Substitutions in a nanobody against a bacterial Lrp/AsnC family transcriptional regulator

Target, the Lrp/AsnC family regulator: MESLDATDRQILNELQSDGRVSHAELAARVGLSTSACHRRVRRLEAGGFIAGYAMIVNRKAIGRDLDVFVEVSLLSQSKESLRLFESEVGDCPEVLSCHLVAGDADYLLHLAVKDHRDFERIFNRYLSRFTGVSRLRSSFAIRTVHETTRHVL

Starting nanobody, numbered sequentially along the chain: QVQLVESGGGLVQAGGSLRLSCAASGSDLRDFQVGWYRQAPGKQRELVAAILPDGSTKYGDFVKGRFTISRGNAKNTVYLQMNSLSVEDTAVYYCAALRLVEPFEAQGYWGQGTQVTVSS

The predicted pose of the binder on its target:
């Protein structure tokens, strides 16, 4: 297993804060030449430590500031039943994540929507149509207490 | 509580047809998603067909156009028409119904099953 040294961790921390930083500026921040920094970033990319680059949308500005968590239990846990359900989840663009979980429910979904009326539309169009559901329970987030994509290294 | 009763199973020769019914006691199934599932000995339960309140339908891949799910004239019934049966279709067939509970919850119910046996 490849390990990250201190400079690698520093590079990853800087890129998580500013993915558009120039390699020259990044190199200066981490104490490397520009060429050495380029080689390290390319190695981190090739090694799979950097999965990609994406802009982060301001959810409030686009009107998708309501988080809803949906617990789903299925009538059957066969591989075919799981596959079918997971395919149906994939058809709903508002689903940000779907996890197969241990416990009372089989899946935990996270959706980002505009408001309760928007969720009603999404529920009727997608969630109520899930095949093989034995139970479905929705929980609305009242307030986001903490949310980040950062992994401090 | 919704109670579901399946009927119409039995012994049939390969190539034959059967029609299964699912009836709800004391409840209207038109507002439910209703599905048929089957379980053969030593196998896990699998989707056969489902019909949504708006009438749209879904089928398991193995069905290959041989089965048709439909709602009956009576408000409380759903049928599964099974044609071109083969020995691989031998299983217990279960009806299941999912009721939406306001505002954003759902509860499922199912019956005891009906045996379908296809002889070669």
């Amino acid at each position: 297993m490849e390990s990250l040294d201190a400079t690698d961790r520093q590079i990853l921390n800087e890129l998580q804060s500013d993915g558009r930083v120039s390699h020259a500026e990044l190199a200066a921040r981490v104490g490397l030449s520009t060429s050495a920094c380029h080689r390290r970033v390319r190695r981190l990319e090739a090694g799979g430590f950097i999965a990609g680059y994406a802009m982060i949308v301001n959810r409030k500005a686009i009107g998708r500031d309501l988080d809803v968590f949906v617990e789903v239990s299925l009538l059957s846990q066969s591989k075919e039943s799981l596959r079918l359900f997971e395919s149906e989840v994939g058809d709903c663009p508002e689903v940000l994540s779907c996890h197969l979980v241990a416990g009372d429910a089989d899946y935990l979904l996270h959706l980002a929507v505009k408001d309760h009326r928007d969720f009603e539309r999404i529920f009727n169009r997608y969630l109520s149509r899930f095949t093989g559901v034995s139970r479905l329970r929705s929980s609305f987030a009242i307030r986001t207490v903490h949310e980040t994509t950062r992994h401090v290294l | 509580q919704v109670q579901l009763v399946e009927s119409g199973g039995g012994l049939v020769q390969a190539g034959g047809s059967l029609r299964l019914s699912c009836a709800a006691s004391g409840s209207d199934l038109r507002d439910f998603q209703v599905g048929w599932y089957r379980q053969a000995p030593g196998k896990q339960r699998e989707l056969v067909a489902a019909i949504l309140p708006d009438g749209s339908t879904k089928y398991g891949d193995f069905v290959k156009g041989r089965f048709t799910i439909s709602r009956g004239n009576a408000k409380n019934t759903v049928y599964l028409q099974m044609n071109s049966l083969s020995v691989e279709d031998t299983a217990v067939y279960y009806c299941a119904a999912l009721r939406l509970v306001e505002p954003f919850e759902a509860q499922g119910y199912w019956g005891q099953g009906t045996q379908v046996t296809v002889s070669s």

Every structure here is predicted, and every binding outcome is inferred from those models rather than measured.

1. The CDR3 substitution p.Leu100Gln leaves predicted affinity about the same. Leucine lies against target Phe123 and Ser128, while glutamine keeps only Phe123. Neither the serine contact nor a fully nonpolar side chain seems necessary here. The starting nanobody remains the working design.

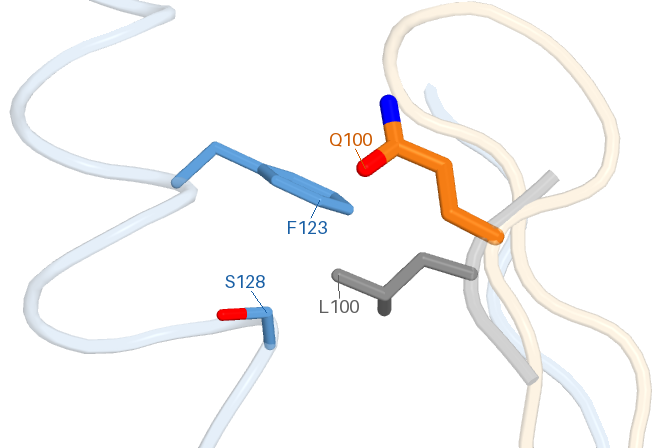
Substitution p.Leu100Gln beside target Phe123 and Ser128, with the old side chain gray, the new one orange and target residues blue. These views use one predicted model apiece and draw its polar contacts as dashes; the text follows the consensus of the predictions, so the two can differ.

2. In CDR3, p.Phe104His is predicted to be harmless, without earning a place in the working design. Phenylalanine nestles among target Phe119, Glu120, Phe123 and Phe140, and its backbone hydrogen-bonds to Ser138. The smaller, more polar histidine touches target Ser138 and Phe140 and pairs its backbone with that of Arg137. New contacts from binder Gln33 and Leu98 may help offset the lost aromatic packing.

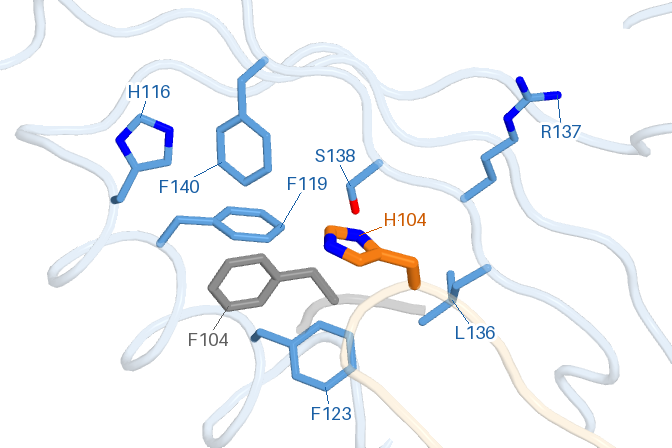
Substitution p.Phe104His with target Phe119, Phe123, Arg137, Ser138 and Phe140.

3. With p.Ala106Tyr, also in CDR3, predicted binding is essentially unchanged, and alanine stays. Both residues touch target Leu136 and hydrogen-bond to it backbone to backbone. Tyrosine additionally reaches target Phe123 and Ser128, while binder Leu100 loses its contact with that serine. The longer reach brings no evident net benefit.

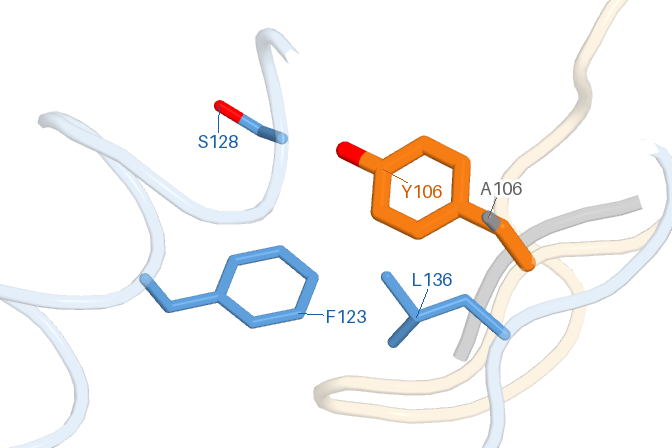
Substitution p.Ala106Tyr with target Phe123, Ser128 and Leu136.

4. The design carrying p.Asp54Trp in CDR2 is predicted to bind worse and is set aside. Aspartate forms a salt bridge with target Arg129, which a neutral indole cannot supply. Loss of that charge pair is a plausible cause, but the tryptophan's placement is too uncertain to interpret.

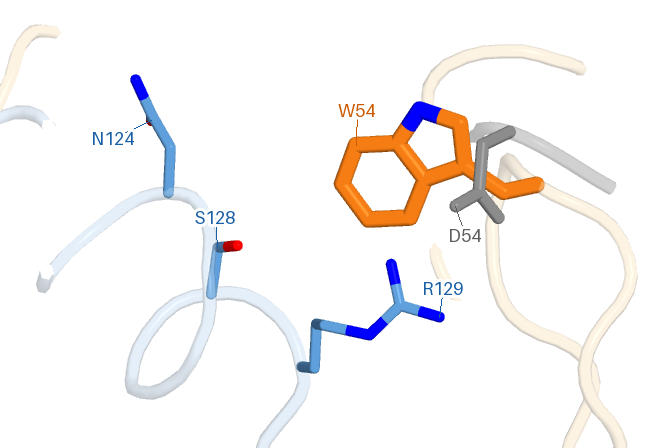
Substitution p.Asp54Trp with target Asn124, Ser128 and Arg129.

5. Predicted affinity holds level with p.Phe104Tyr in CDR3, so phenylalanine is retained. Tyrosine preserves the packing against target Phe119, Glu120, Phe123 and Phe140 and adds backbone pairing with Ser138. Next door, binder Glu105 gains a salt bridge to target Arg137. This aromatic patch appears to accommodate the hydroxyl without rewarding it.

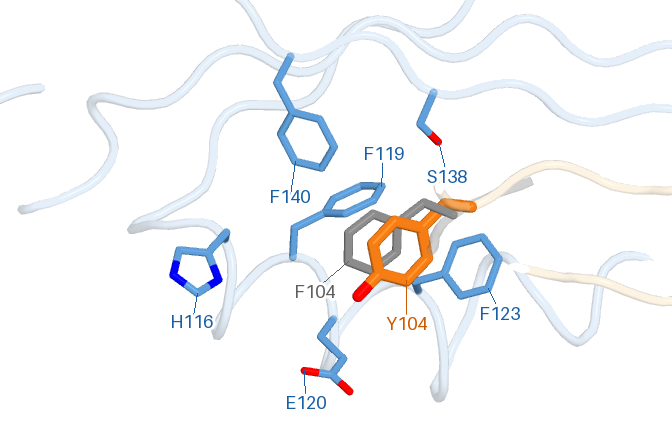
Substitution p.Phe104Tyr with target Phe119, Glu120, Phe123, Ser138 and Phe140.

6. With p.Ala106Leu in CDR3, predicted binding is much stronger, and this becomes the working design. Leucine keeps alanine's packing and backbone hydrogen bond with target Leu136 and extends to Phe123 and Ser128, while binder Leu100 gives up the serine. It probably fills a nonpolar space between the target's strand and helix. Tyrosine reaches the same residues in design 3 without benefit, so the likely distinction is how well leucine's aliphatic shape fits.

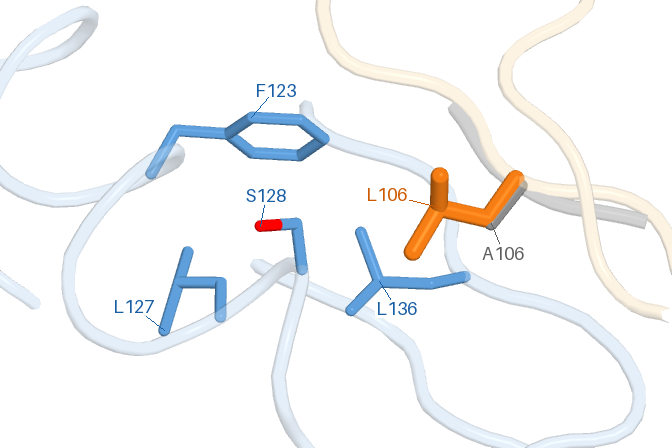
Substitution p.Ala106Leu with target Phe123, Leu127, Ser128 and Leu136.

7. On this new background, the CDR3 substitution p.Leu100Gln is computed to be neutral and is not adopted. Leucine now touches only target Phe123, and glutamine does likewise. Its methylene groups may offer the ring all the surface this position needs.

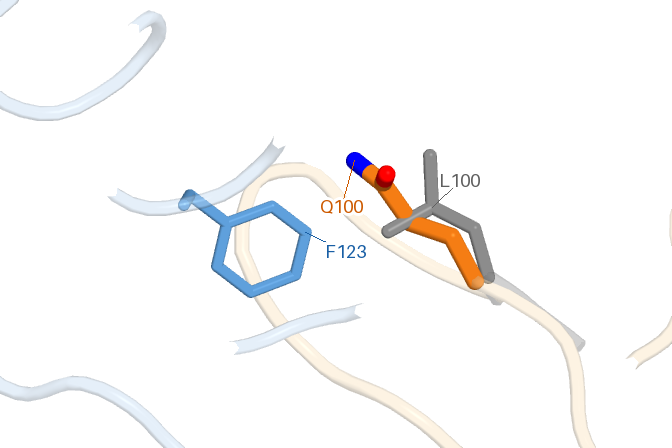
Substitution p.Leu100Gln with target Phe123.

8. Predicted affinity is lower with p.Leu106Ile in CDR3, and leucine stays. Isoleucine keeps the packing and backbone bond with target Leu136 but trades Phe123 and Ser128 on the helix for Val133. Binder Leu47 also loses touch with target Thr131. Since the two side chains are isomers, shape is the probable explanation: branching nearer the backbone seems to fill the space less well.

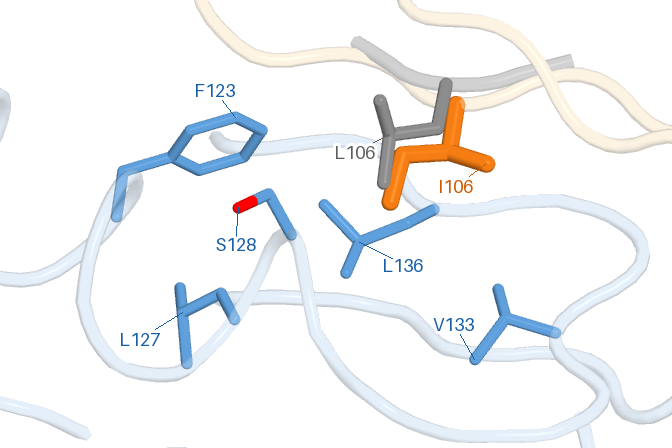
Substitution p.Leu106Ile with target Phe123, Ser128, Val133 and Leu136.

9. In CDR2, p.Asp54Leu is computed to be highly unfavorable and is dropped. Where aspartate makes a salt bridge to target Arg129, leucine only grazes it. The two side chains have similar outlines, which points to the missing negative charge as the cause.

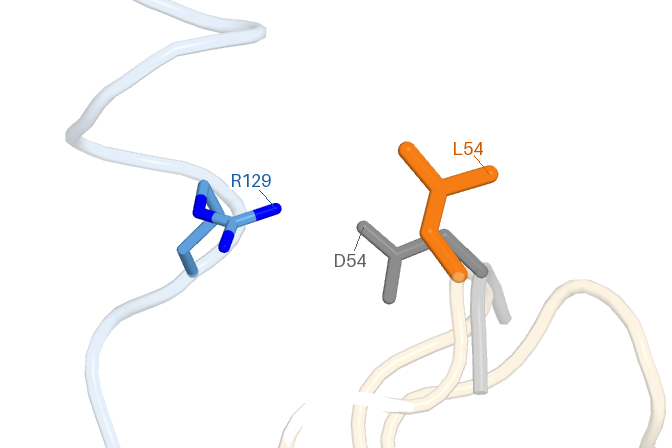
Substitution p.Asp54Leu with target Arg129.

10. At the base of CDR3, p.Ala96Val makes little difference to predicted binding, and alanine remains. Alanine scarcely reaches target Leu75, whereas valine rests against it. That leucine already meets binder Tyr37 and Trp110, so further nonpolar cover may add little.

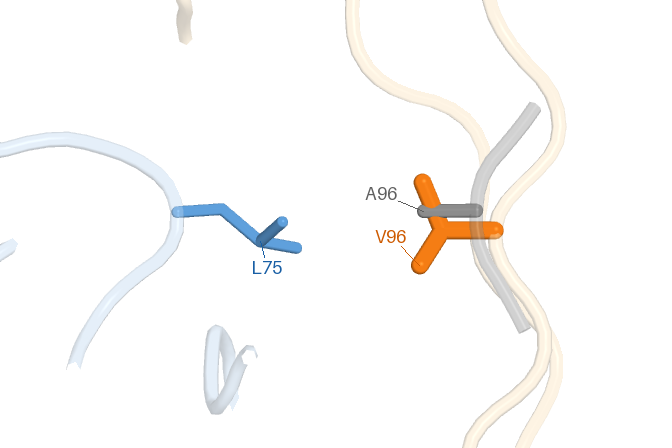
Substitution p.Ala96Val with target Leu75.

11. The CDR2 substitution p.Asp54Trp, now alongside binder Leu106, is predicted to be very harmful and is not kept. Tryptophan lies against target Arg129, but the salt bridge disappears, as does the hydrogen bond from binder Ser56 to that arginine. Although aromatic rings can associate favorably with arginine, such contact seems a poor replacement for a carboxylate here.

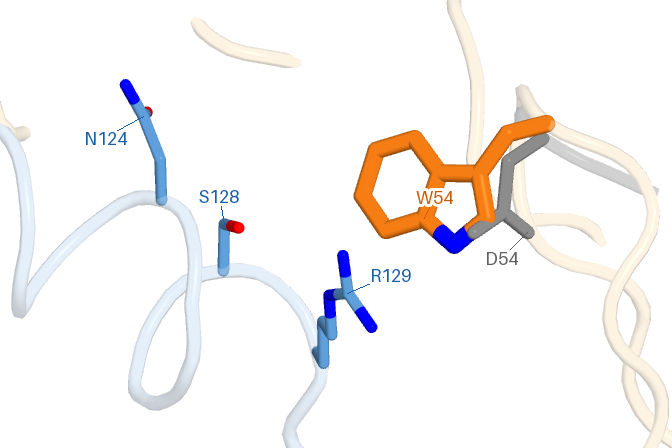
Substitution p.Asp54Trp with target Asn124, Ser128 and Arg129.

12. With p.Gly108Gln in CDR3, predicted binding is far weaker, so glycine stays. Glycine's backbone hydrogen-bonds to that of Ser134 in the target strand. Glutamine touches this serine but loses the bond, and the binder framework shifts, with Gln44 leaving target Ser78 and Asp61 meeting target Glu80. A side chain here probably holds the two backbones apart.

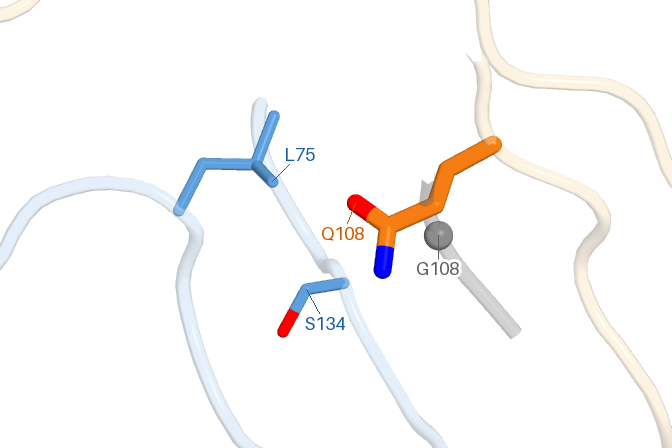
Substitution p.Gly108Gln with target Leu75 and Ser134.

13. The design carrying p.Leu98Thr in CDR3 is predicted to bind better and becomes the working design. Leucine leans on target Val133, whereas threonine hydrogen-bonds to its backbone, suggesting that a small hydroxyl-bearing residue better suits this stretch of main chain. Binder Gln33 also replaces Tyr37 in bonding to the backbone of target Gly132, and binder Lys58 loses its bond to the backbone of target Arg129. Those shifts occur in design 8 too, so they are unlikely to explain the gain alone.

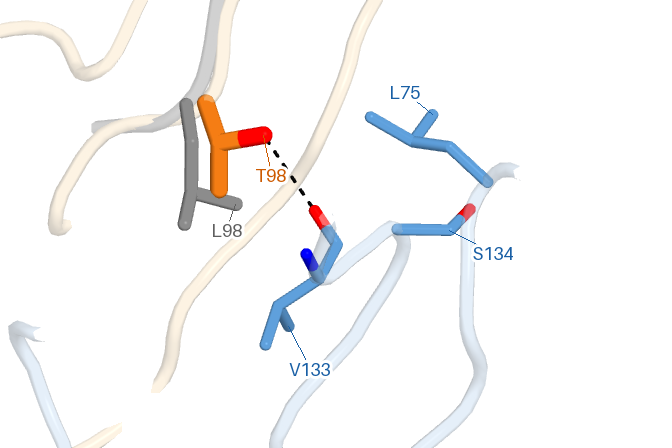
Substitution p.Leu98Thr with target Leu75, Val133 and Ser134.

14. Predicted affinity is much lower with p.Leu106Tyr in CDR3, and leucine is retained. In the working design, leucine contacts target Phe123, Val133 and Leu136. Tyrosine loses Phe123 and the backbone bond to Leu136. Hydrogen bonds from binder Thr98 to target Val133 and from binder Phe104 to target Ser138 also vanish. In this background, the bulky ring appears to pry CDR3 away from the strand.

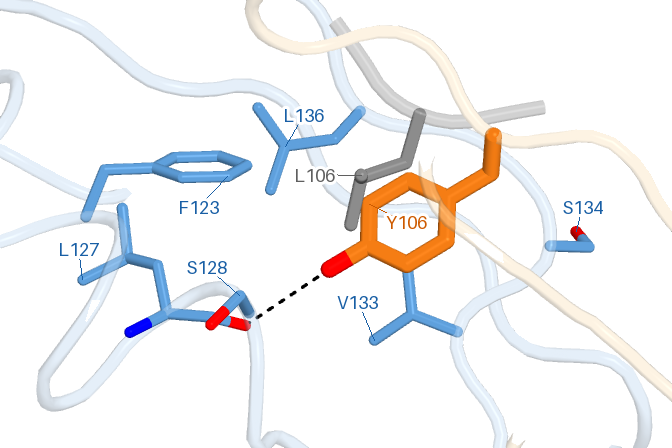
Substitution p.Leu106Tyr with target Phe123, Val133 and Leu136.

15. Combined with binder Thr98, the CDR3 substitution p.Gly108Gln is computed to be strongly unfavorable and is discarded. Backbone pairing with target Ser134 again gives way to simple contact. Binder Thr98 loses its bond to target Val133, and binder Phe104 its backbone pairing with target Ser138, so the disturbance seems to spread along the strand.

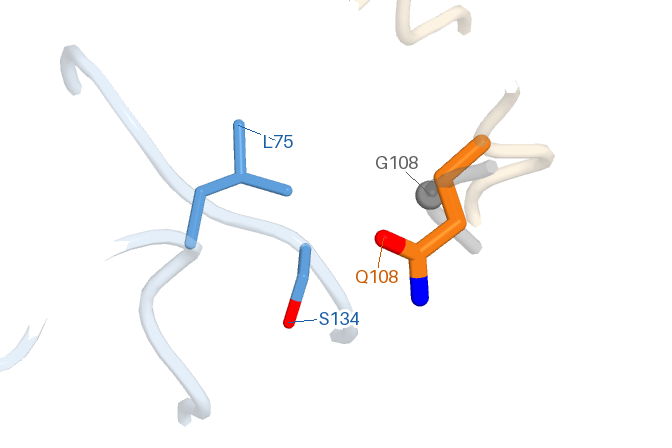
Substitution p.Gly108Gln with target Leu75 and Ser134.

16. In CDR2, p.Tyr59Asn is predicted to be neither helpful nor harmful, leaving the working design as it is. Tyrosine only brushes target Glu80, and asparagine has no consistent partner on the target, as befits a peripheral position.

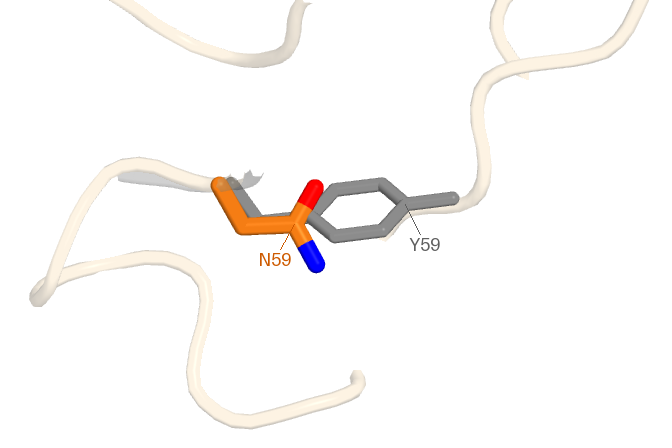
Substitution p.Tyr59Asn, with no target residue near enough to be drawn.

The best design overall, p.Leu98Thr/p.Ala106Leu, is predicted to bind far better than the starting nanobody and has a confidently modelled interface: QVQLVESGGGLVQAGGSLRLSCAASGSDLRDFQVGWYRQAPGKQRELVAAILPDGSTKYGDFVKGRFTISRGNAKNTVYLQMNSLSVEDTAVYYCAATRLVEPFELQGYWGQGTQVTVSS

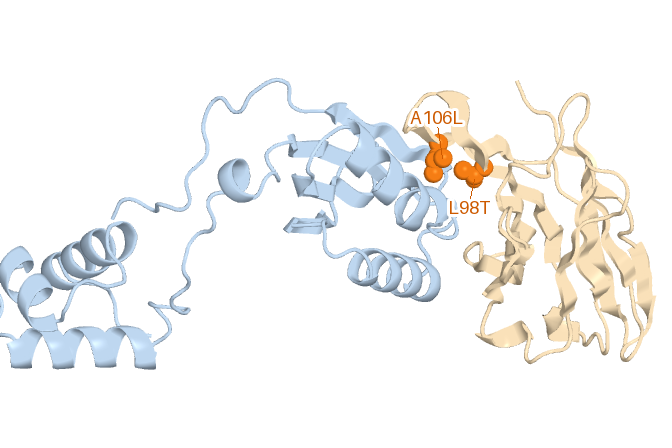
The whole final complex, with the target pale blue, the binder pale orange and the side chains of p.Leu98Thr/p.Ala106Leu as orange spheres.

Against this target, the predictions favor a CDR3 that runs along the strand from Ser134 to Ser138, pairing with it through the backbones of binder positions 104, 106 and 108. They prefer leucine at 106, between target Phe123 and Leu136, and glycine at 108, where the chains approach closely. Threonine at 98 supplies a hydroxyl for the backbone of target Val133, while aspartate at 54 in CDR2 matches the charge of target Arg129.

Binder Phe104 covers the target's aromatic patch, though tyrosine and histidine are tolerated, as are the substitutions tried at 59, 96 and 100. Binder Tyr37 and Trp110 against target Leu75, and the salt bridges from binder Lys58 and Glu105 to target Glu88 and Arg137 respectively, also belong to the modelled interface, but their importance is untested. The predictions argue against replacing the acid at 54 with a hydrophobic residue, crowding 108 with a side chain such as glutamine, or exchanging leucine at 106 for alanine, isoleucine or tyrosine.